The target is a predicted HD superfamily hydrolase from Methanopyri, possibly a single domain of that protein.

Target sequence: MESKHLRFLRVLEEVVSDLPERVLRRLCRLHDIRGHRGDTRLEHSLKVAYLCWRLSGKFRVDGKIALESGLLHDIGYGIPRCPLCKLDPGGHCGICHWRTGSELLEEVNVDPAVVRAVRRHMFPYGPPPRTPLDWCVWTSDKLESVLSFLGFRVLPDPVLKRAVSAIYTLS

Starting minibinder sequence: RRRRRRRREFERFFSEMISAFSLMFELIKELAKDSGSSFSSDFVYKAAKYLFKFFYYFVLSFYFRDFKKEKKK

Here is the predicted structure of the unmutated complex.
């Protein structure tokens, strides 16, 4: 049987191959933005995508759309919205990226369910989760944050490197 | 009328949150199994504590959401 990590990588490639070029370029840009615990925003997004995919069956949502929603949830980082975001995109995007990300995805006609899940992943700064997909993304993001804080790596380094390479190869 | 609508929204939100929490812990067990190891009791306790803190803040934020809207009116 194929390992869960190998299956994830295959599904990830399917999702990424269907993404608009603007979105792929933004994902690559997320690799230039460091988060709180040494991961880049792209690395964090890949870990959340994995958790969304793993939880998708439990939430009764399609695995590909769940993976996509987790992958794209932070896509709005680095898009300036206000003077503070322009001065420190990595710092203040933490309260704006739910809006800038969902607006970008809507503009390029990403599936509305994905757009809404991205918009709703940062309650109370934005609207609360509503659909099972919204909850899947919110839950996965919080779980990844806690596991990372406690030192558990959701994706082993070899798998994470392959996932990052897949994003760059398909961009 | 407002109190009844708020109660229904909170109850739905709370129920969905509890379900999400349960599913998170199911996955935590599966992640331990996948890695071929078990999480220490200290790790599990800390994970539960921090997830509960998120739950607590989330519930409070939902509860006080209407308070902020009323203040702006």
């Amino acid at each position: 049987m194929e390992s869960k990590h190998l299956r994830f990588l295959r599904v990830l490639e399917e999702v990424v191959s269907d993404l608009p070029e603007r979105v792929l370029r933004r994902l690559c840009r997320l690799h230039d933005i460091r988060g709180h615990r040494g991961d880049t925003r792209l690395e964090h997004s890949l870990k959340v995508a994995y958790l969304c995919w793993r939880l998708s069956g439990k939430f009764r949502v399609d695995g590909k759309i769940a993976l996509e929603s987790g992958l794209l949830h932070d896509i709005g980082y680095g898009i300036p919205r206000c003077p503070l975001c322009k001065l420190d995109p990595g710092g203040h995007c933490g309260i704006c990226h739910w809006r800038t990300g969902s607006e970008l995805l809507e503009e390029v006609n990403v599936d509305p369910a994905v757009v809404r899940a991205v918009r709703r992943h940062m309650f109370p700064y934005g609207p609360p989760p509503r659909t099972p997909l919204d909850w899947c993304v919110w839950t996965s993001d919080k779980l990844e944050s806690v596991l990372s804080f406690l030192g558990f790596r959701v994706l082993p380094d070899p798998v994470l490197k392959r996932a990052v390479s897949a994003i760059y190869t398909l961009s | 009328r407002r109190r009844r609508r708020r109660r229904r929204e909170f109850e739905r939100f709370f129920s969905e949150m509890i379900s999400a929490f349960s599913l998170m812990f199911e996955l935590i067990k599966e992640l331990a199994k996948d890695s071929g190891s078990s999480f220490s009791s200290d790790f599990v306790y800390k994970a539960a504590k921090y997830l509960f803190k998120f739950f607590y803040y989330f519930v409070l934020s939902f509860y006080f959401r209407d308070f902020k809207k009323e203040k702006k009116k």

All structures and outcomes here are computed, so each verdict reflects a modelled interface and none has been measured at the bench.

## Mutant 1: position 50

What does Tyr50→Ile, in the binder's second helix, do to the starting design?

Prediction: Computed binding goes up. Tyrosine lies against the target's Val146, Phe149 and Leu150, and isoleucine keeps the same partners. Elsewhere, binder Leu27 gains contact with target Leu143, while binder Phe54 loses target Lys142. A compact, branched side chain with no hydroxyl may suit this nonpolar patch better, although the contacts alone do not explain the gain. This mutant becomes the working design.

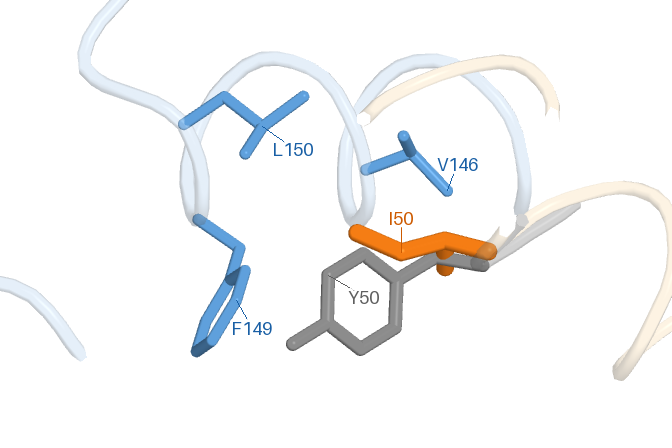
Tyr50→Ile beside target Val146, Phe149 and Leu150, with the old side chain in gray, the new one in orange and target residues in blue. Here and below, any dashes link polar atoms that lie close in one sampled model; the text follows the consensus of the predictions, so the two can differ.

## Mutant 2: positions 27 and 51

How does the working design respond to Leu27→Phe/Leu51→Lys, one substitution in each binder helix?

Prediction: Computed binding goes down. Leu27, in the first helix, touches the target's Arg54, Leu55 and Leu143, and phenylalanine adds the target's Leu51 and Lys58. At binder position 51, lysine still meets target Val146 but brings a charge to a hydrophobic surface. The binder shifts on the target, and its Glu30 loses a salt bridge to Arg54. Either the bulky ring or the charge could be responsible, and neither is kept.

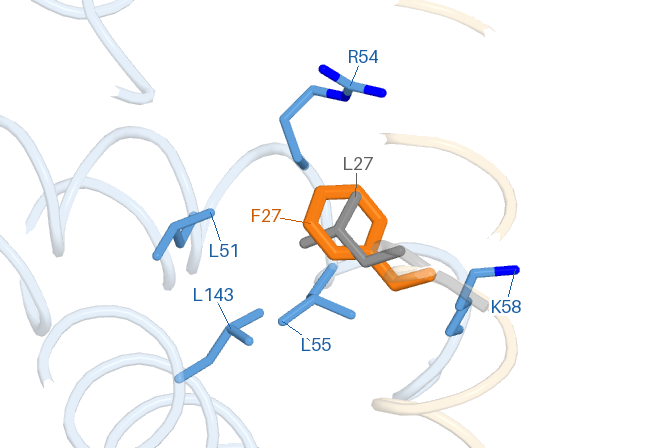
Leu27→Phe with the target's Leu51, Arg54, Leu55, Lys58 and Leu143.

## Mutant 3: position 58

What follows from Phe58→Asp in the binder's second helix?

Prediction: The substitution lowers computed binding. Phenylalanine rests against target Phe123, Pro124, Trp138 and Lys142. Aspartate forms a salt bridge with Lys142 and stays against Pro124 and Trp138, but lets go of Phe123. The ion pair apparently cannot repay the loss of ring packing and the cost of placing a carboxylate among nonpolar groups. Phe58 stays.

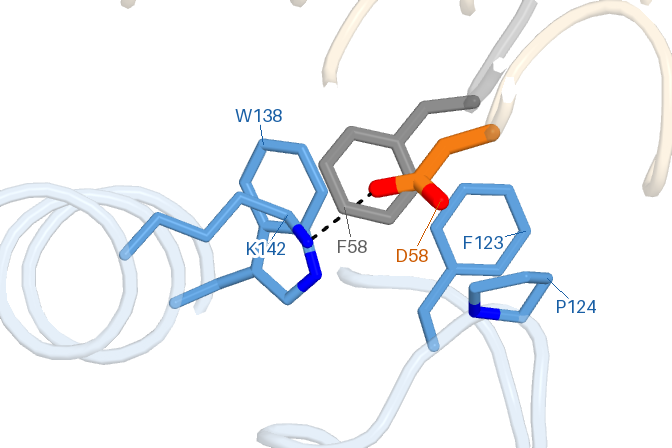
Phe58→Asp among target Phe123, Pro124, Trp138 and Lys142.

## Mutant 4: positions 13 and 31

Does Phe13→Tyr/Leu31→Ile, in the binder's first helix, alter computed binding?

Prediction: It stays about level. Tyrosine keeps the contact Phe13 had with target Trp135 but drops Phe123. Isoleucine retains target Phe152 and adds Leu147. Nearby, binder Leu27 comes away from target Arg54 and Leu55, and binder Glu30 from Lys58. Both substitutions preserve the character of the side chain, so each may be harmless, or their effects may cancel. The working design is unchanged.

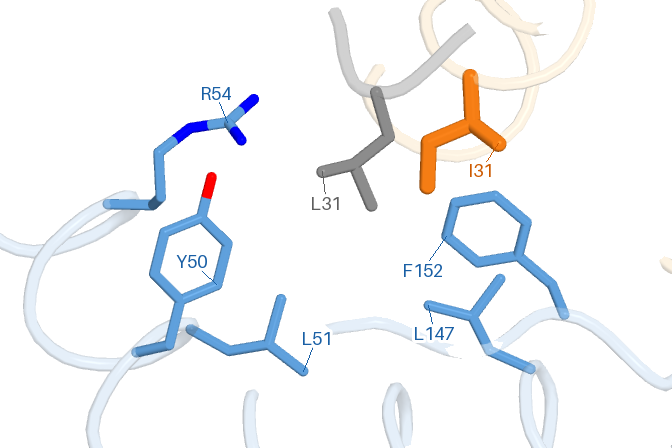
Leu31→Ile with the target's Tyr50, Leu51, Arg54, Leu147 and Phe152.

## Mutant 5: positions 30 and 31

What happens with Glu30→Pro/Leu31→Met, at adjacent sites in the binder's first helix?

Prediction: Down goes computed binding. Glu30 forms salt bridges with target Arg54 and Lys58, whereas proline makes no lasting contact. Binder Glu26 also loses its bridge to Lys58. Methionine keeps target Phe152 and adds Leu147, as isoleucine did. Proline is the likelier cause, since it removes a charge and lacks the backbone NH that a helix uses for hydrogen bonding, but it is not tested alone. The pair is dropped.

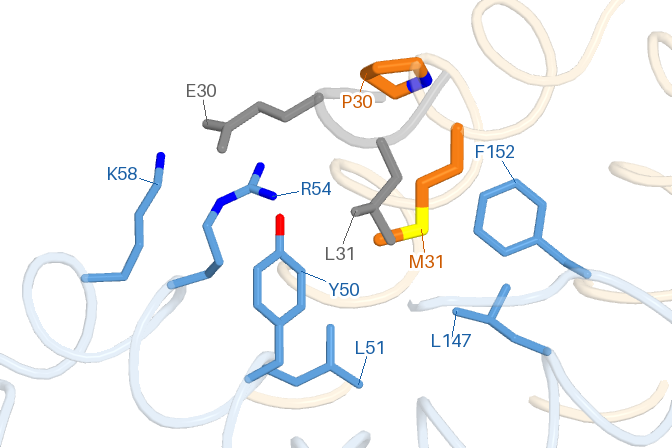
Glu30→Pro/Leu31→Met with the target's Tyr50, Leu51, Arg54, Lys58, Leu147 and Phe152.

## Mutant 6: position 61

What is the effect of Ser61→Gly in the binder's second helix?

Prediction: Computed binding falls. Serine sits against Phe123 and Pro124 in a target loop, and glycine only grazes them. Binder Phe58 picks up target Pro129 and Trp135, but binder Tyr57 loses Pro124. Even a small side chain seems useful against this loop, and glycine may also loosen the helix. The working design keeps Ser61.

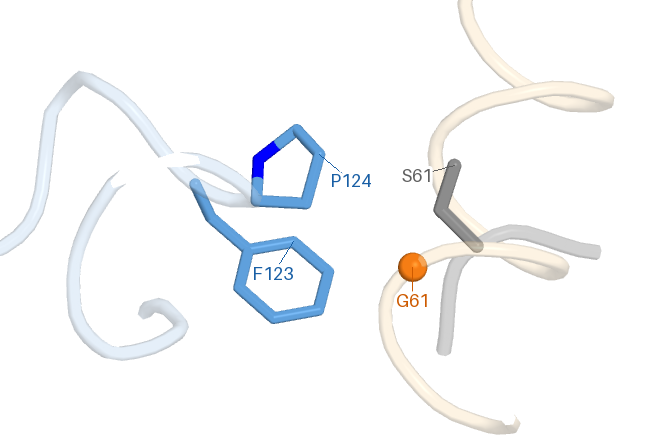
Ser61→Gly next to target Phe123 and Pro124.

## Mutant 7: positions 17 and 23

How does Met17→Lys/Leu23→Gly, in the binder's first helix, fare?

Prediction: Computed binding goes down steeply. Met17 spans target Trp135 and Trp138, while lysine holds only Trp135. Leu23 leans on target Lys58 and Phe59, while glycine merely brushes Leu55 and Lys58. The binder settles into a different position, and its Glu16 loses Trp135. Removing hydrophobic packing at separate points along the helix probably unseats it, though the share of each substitution is unknown. Neither is carried forward.

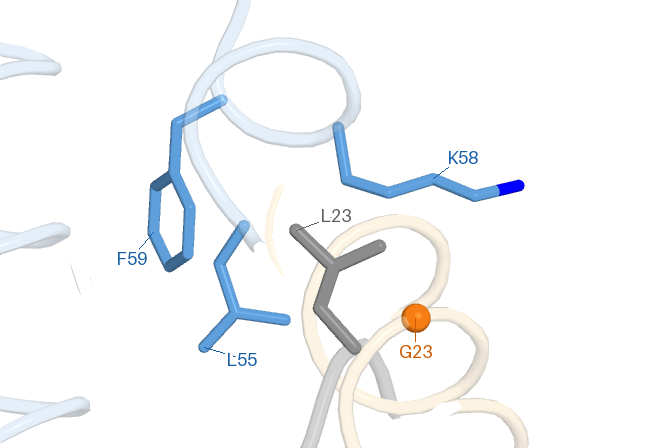
Leu23→Gly near target Leu55, Lys58 and Phe59.

## Mutant 8: positions 20 and 21

Where does Ala20→Ser/Phe21→Lys, midway along the binder's first helix, take computed binding?

Prediction: Down, and by a large margin. Ala20 fits against target Trp135 and Thr139. Serine makes a hydrogen bond to Thr139 but no longer packs on Trp135. Phe21 lies on target Trp138, and lysine finds no steady partner. With no contacts changing elsewhere, the likely cause is local: the pair gives up nonpolar contact with the tryptophans, and the new hydrogen bond does not compensate. Ala20 and Phe21 remain.

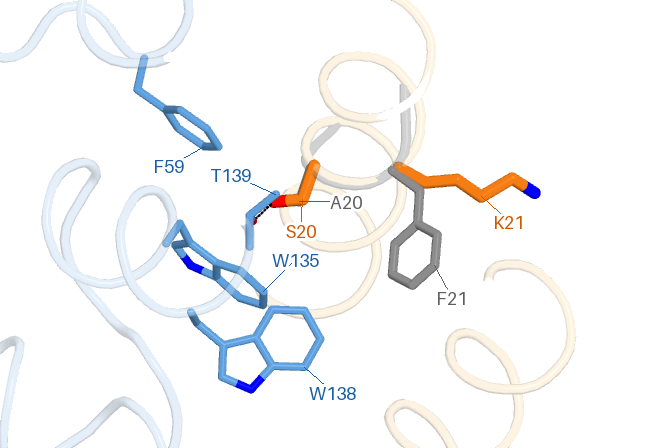
Ala20→Ser/Phe21→Lys with target Phe59, Trp135, Trp138 and Thr139.

## Mutant 9: positions 24 and 34

What comes of Met24→Gln/Asp34→Ala in the binder's first helix?

Prediction: This mutant brings a large drop in computed binding. Glutamine keeps the contacts of Met24 with target Thr139 and Leu143 and adds a hydrogen bond to the Thr139 backbone. Alanine gives up the salt bridge from Asp34 to target Arg54 and only skims target Glu2. Shielding a polar amide from water beside Leu143 may be costly, as may losing the ion pair, and this mutant cannot separate the two. Both substitutions are discarded.

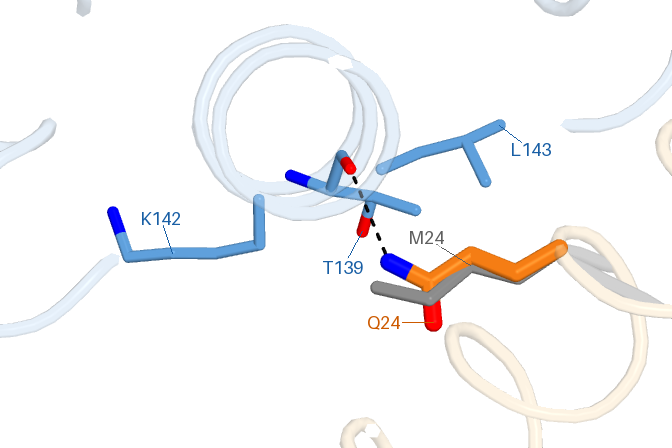
Met24→Gln beside target Thr139, Lys142 and Leu143.

## Mutant 10: positions 20 and 21 again

What does Ala20→Leu/Phe21→Leu do in the binder's first helix?

Prediction: It sends computed binding down. Leu20 keeps target Trp135 and reaches Phe59 but loses Thr139. Leu21 does not hold Trp138 as phenylalanine did. Binder Met17 also leaves Trp138, and binder Glu16 leaves Trp135. Hydrophobicity alone seems insufficient here. Together with mutant 8, this suggests a preference for a small residue at 20, a ring at 21, or both. The working design stands.

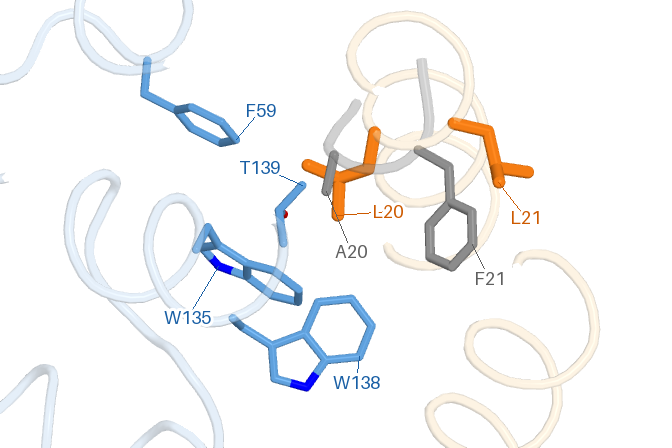
Ala20→Leu/Phe21→Leu with target Phe59, Trp135, Trp138 and Thr139.

## Mutant 11: position 47

Does Ala47→Gly, in the binder's second helix, make a difference?

Prediction: Yes, computed binding goes down. Alanine has only glancing contact with target Val146 and Leu150, and glycine just grazes Leu150. So small a change in contact explains little. The methyl group may fill a little space or help keep the helix firm. Ala47 is retained.

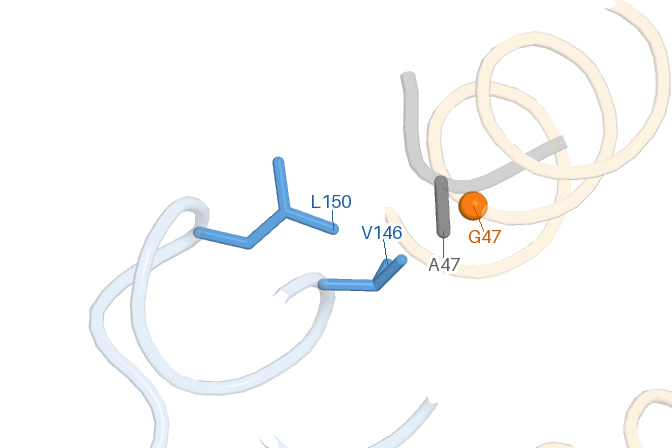
Ala47→Gly near target Val146 and Leu150.

## Mutant 12: positions 27 and 61

What results from Leu27→Met/Ser61→Gln, in the binder's first and second helices respectively?

Prediction: Computed binding rises. Methionine meets target Arg54, Leu55 and Leu143, just as leucine did, and glutamine keeps serine's partners, Phe123 and Pro124. The only new interaction puts binder Asp34 near the like-charged target Glu2, which would not be expected to help. The contacts therefore leave the gain unexplained. Flexible methionine may fit more comfortably, or longer glutamine may cover the loop better, but neither can be credited alone. Both join Ile50 in the working design.

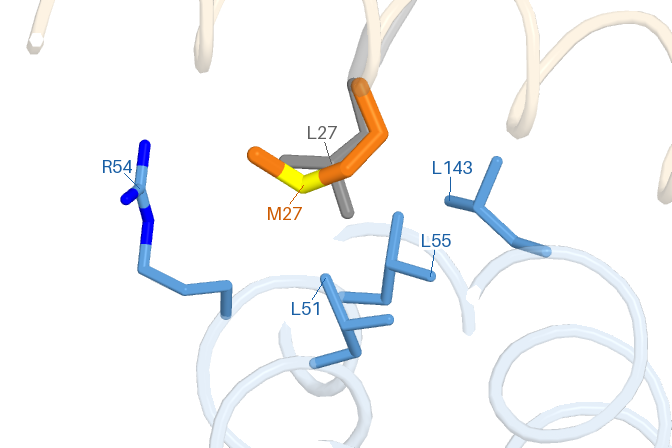
Leu27→Met with the target's Leu51, Arg54, Leu55 and Leu143.

## Mutant 13: position 13

How does the new working design take Phe13→Asp in its first helix?

Prediction: Computed binding declines. Phenylalanine packs against target Phe123 and Trp135. Aspartate abandons both for a salt bridge with target Arg130, and binder Ala20 loses Trp135 too. Since tyrosine was tolerated in mutant 4, an aromatic ring against Trp135 appears to be worth more than this ion pair. Phe13 is kept.

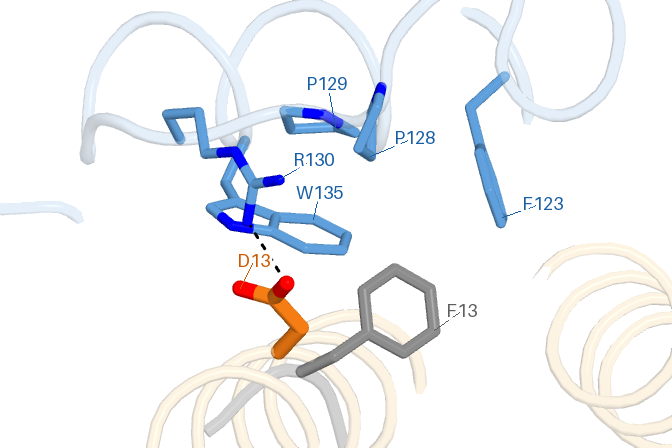
Phe13→Asp with target Phe123, Pro128, Pro129, Arg130 and Trp135.

## Mutant 14: position 58 again

What about Phe58→Tyr in the binder's second helix?

Prediction: There is little change in computed binding. Tyrosine keeps all of phenylalanine's contacts, with target Phe123, Pro124, Trp138 and Lys142, and its hydroxyl gains no hydrogen bond to the target. Set beside the aspartate of mutant 3, this suggests that the ring is what counts. The working design continues with Phe58.

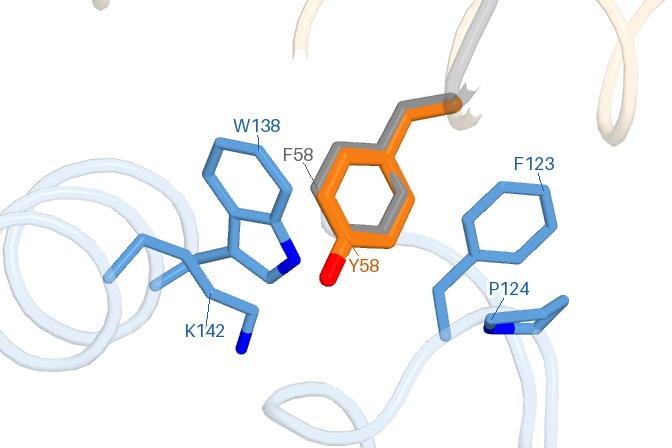
Phe58→Tyr among target Phe123, Pro124, Trp138 and Lys142.

## Mutant 15: positions 43 and 47

How does Phe43→Arg/Ala47→Gly, in the binder's second helix, turn out?

Prediction: Computed binding holds roughly steady. Phe43 covers target Leu147, Leu150 and Phe152. Arginine keeps only Phe152 of these, but makes a hydrogen bond to the backbone of target Gly151. Glycine, like alanine, just skims Leu150. Meanwhile, binder Leu31 reaches Leu147 and binder Ala32 reaches Phe152. Because Ala47→Gly alone was unfavorable in mutant 11, arginine and this repacking may offset it, though the working design has also changed since then. The pair is not adopted.

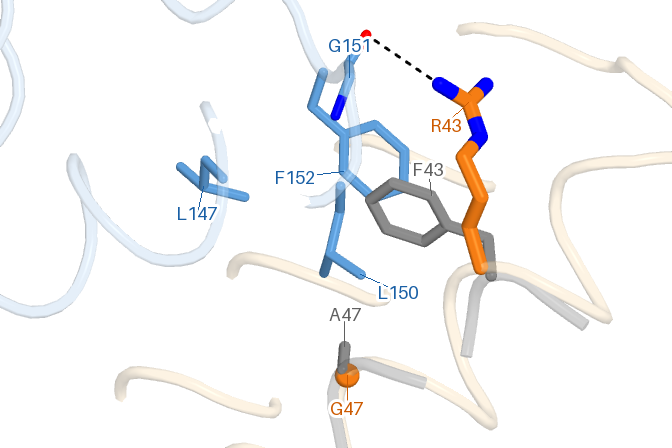
Phe43→Arg/Ala47→Gly with target Leu147, Leu150, Gly151 and Phe152.

## The resulting design

The best design overall is mutant 12, which carries Leu27→Met/Tyr50→Ile/Ser61→Gln. Its computed binding is far above that of the start, and its interface is predicted with confidence.

Final sequence: RRRRRRRREFERFFSEMISAFSLMFEMIKELAKDSGSSFSSDFVYKAAKILFKFFYYFVLQFYFRDFKKEKKK

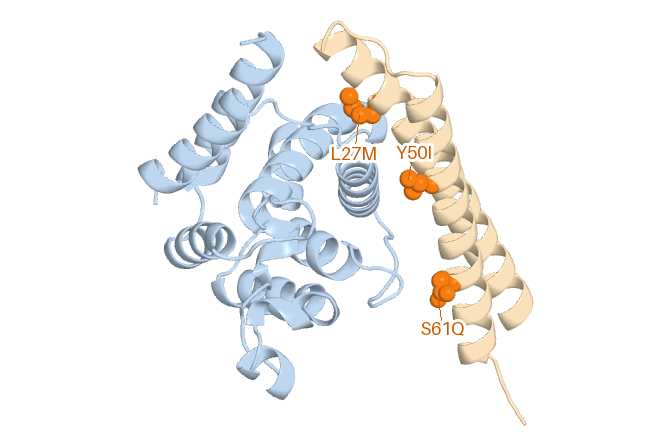
The whole final complex, with the target in pale blue, the binder in pale orange and side chains that differ from the start as orange spheres.

## What this target wants

The predictions favor two helices that lay hydrophobic side chains across the target. Around its Phe123, Trp135 and Trp138, they favor aromatic rings at binder positions 13 and 58, where phenylalanine and tyrosine both appear acceptable. Binder Met17, Ala20, Phe21, Leu23 and Met24 continue this packing toward target Phe59, Thr139 and Leu143. They look worth preserving, although they were changed only in paired substitutions.

Against target Val146, Phe149 and Leu150, isoleucine is favored over tyrosine at binder position 50. Methionine at 27 and glutamine at 61 are favored as a pair. Positions 31 and 43, near target Phe152, seem more tolerant.

Charge appears best placed where binder Glu26, Glu30 and Asp34 meet the basic patch formed by target Lys4, Arg54 and Lys58. The predictions argue against trading ring packing for a salt bridge, or putting polar side chains into the hydrophobic stretch of the first helix, even when a hydrogen bond results. Proline and glycine in the helices are also best avoided, as no mutant introducing either raises computed binding.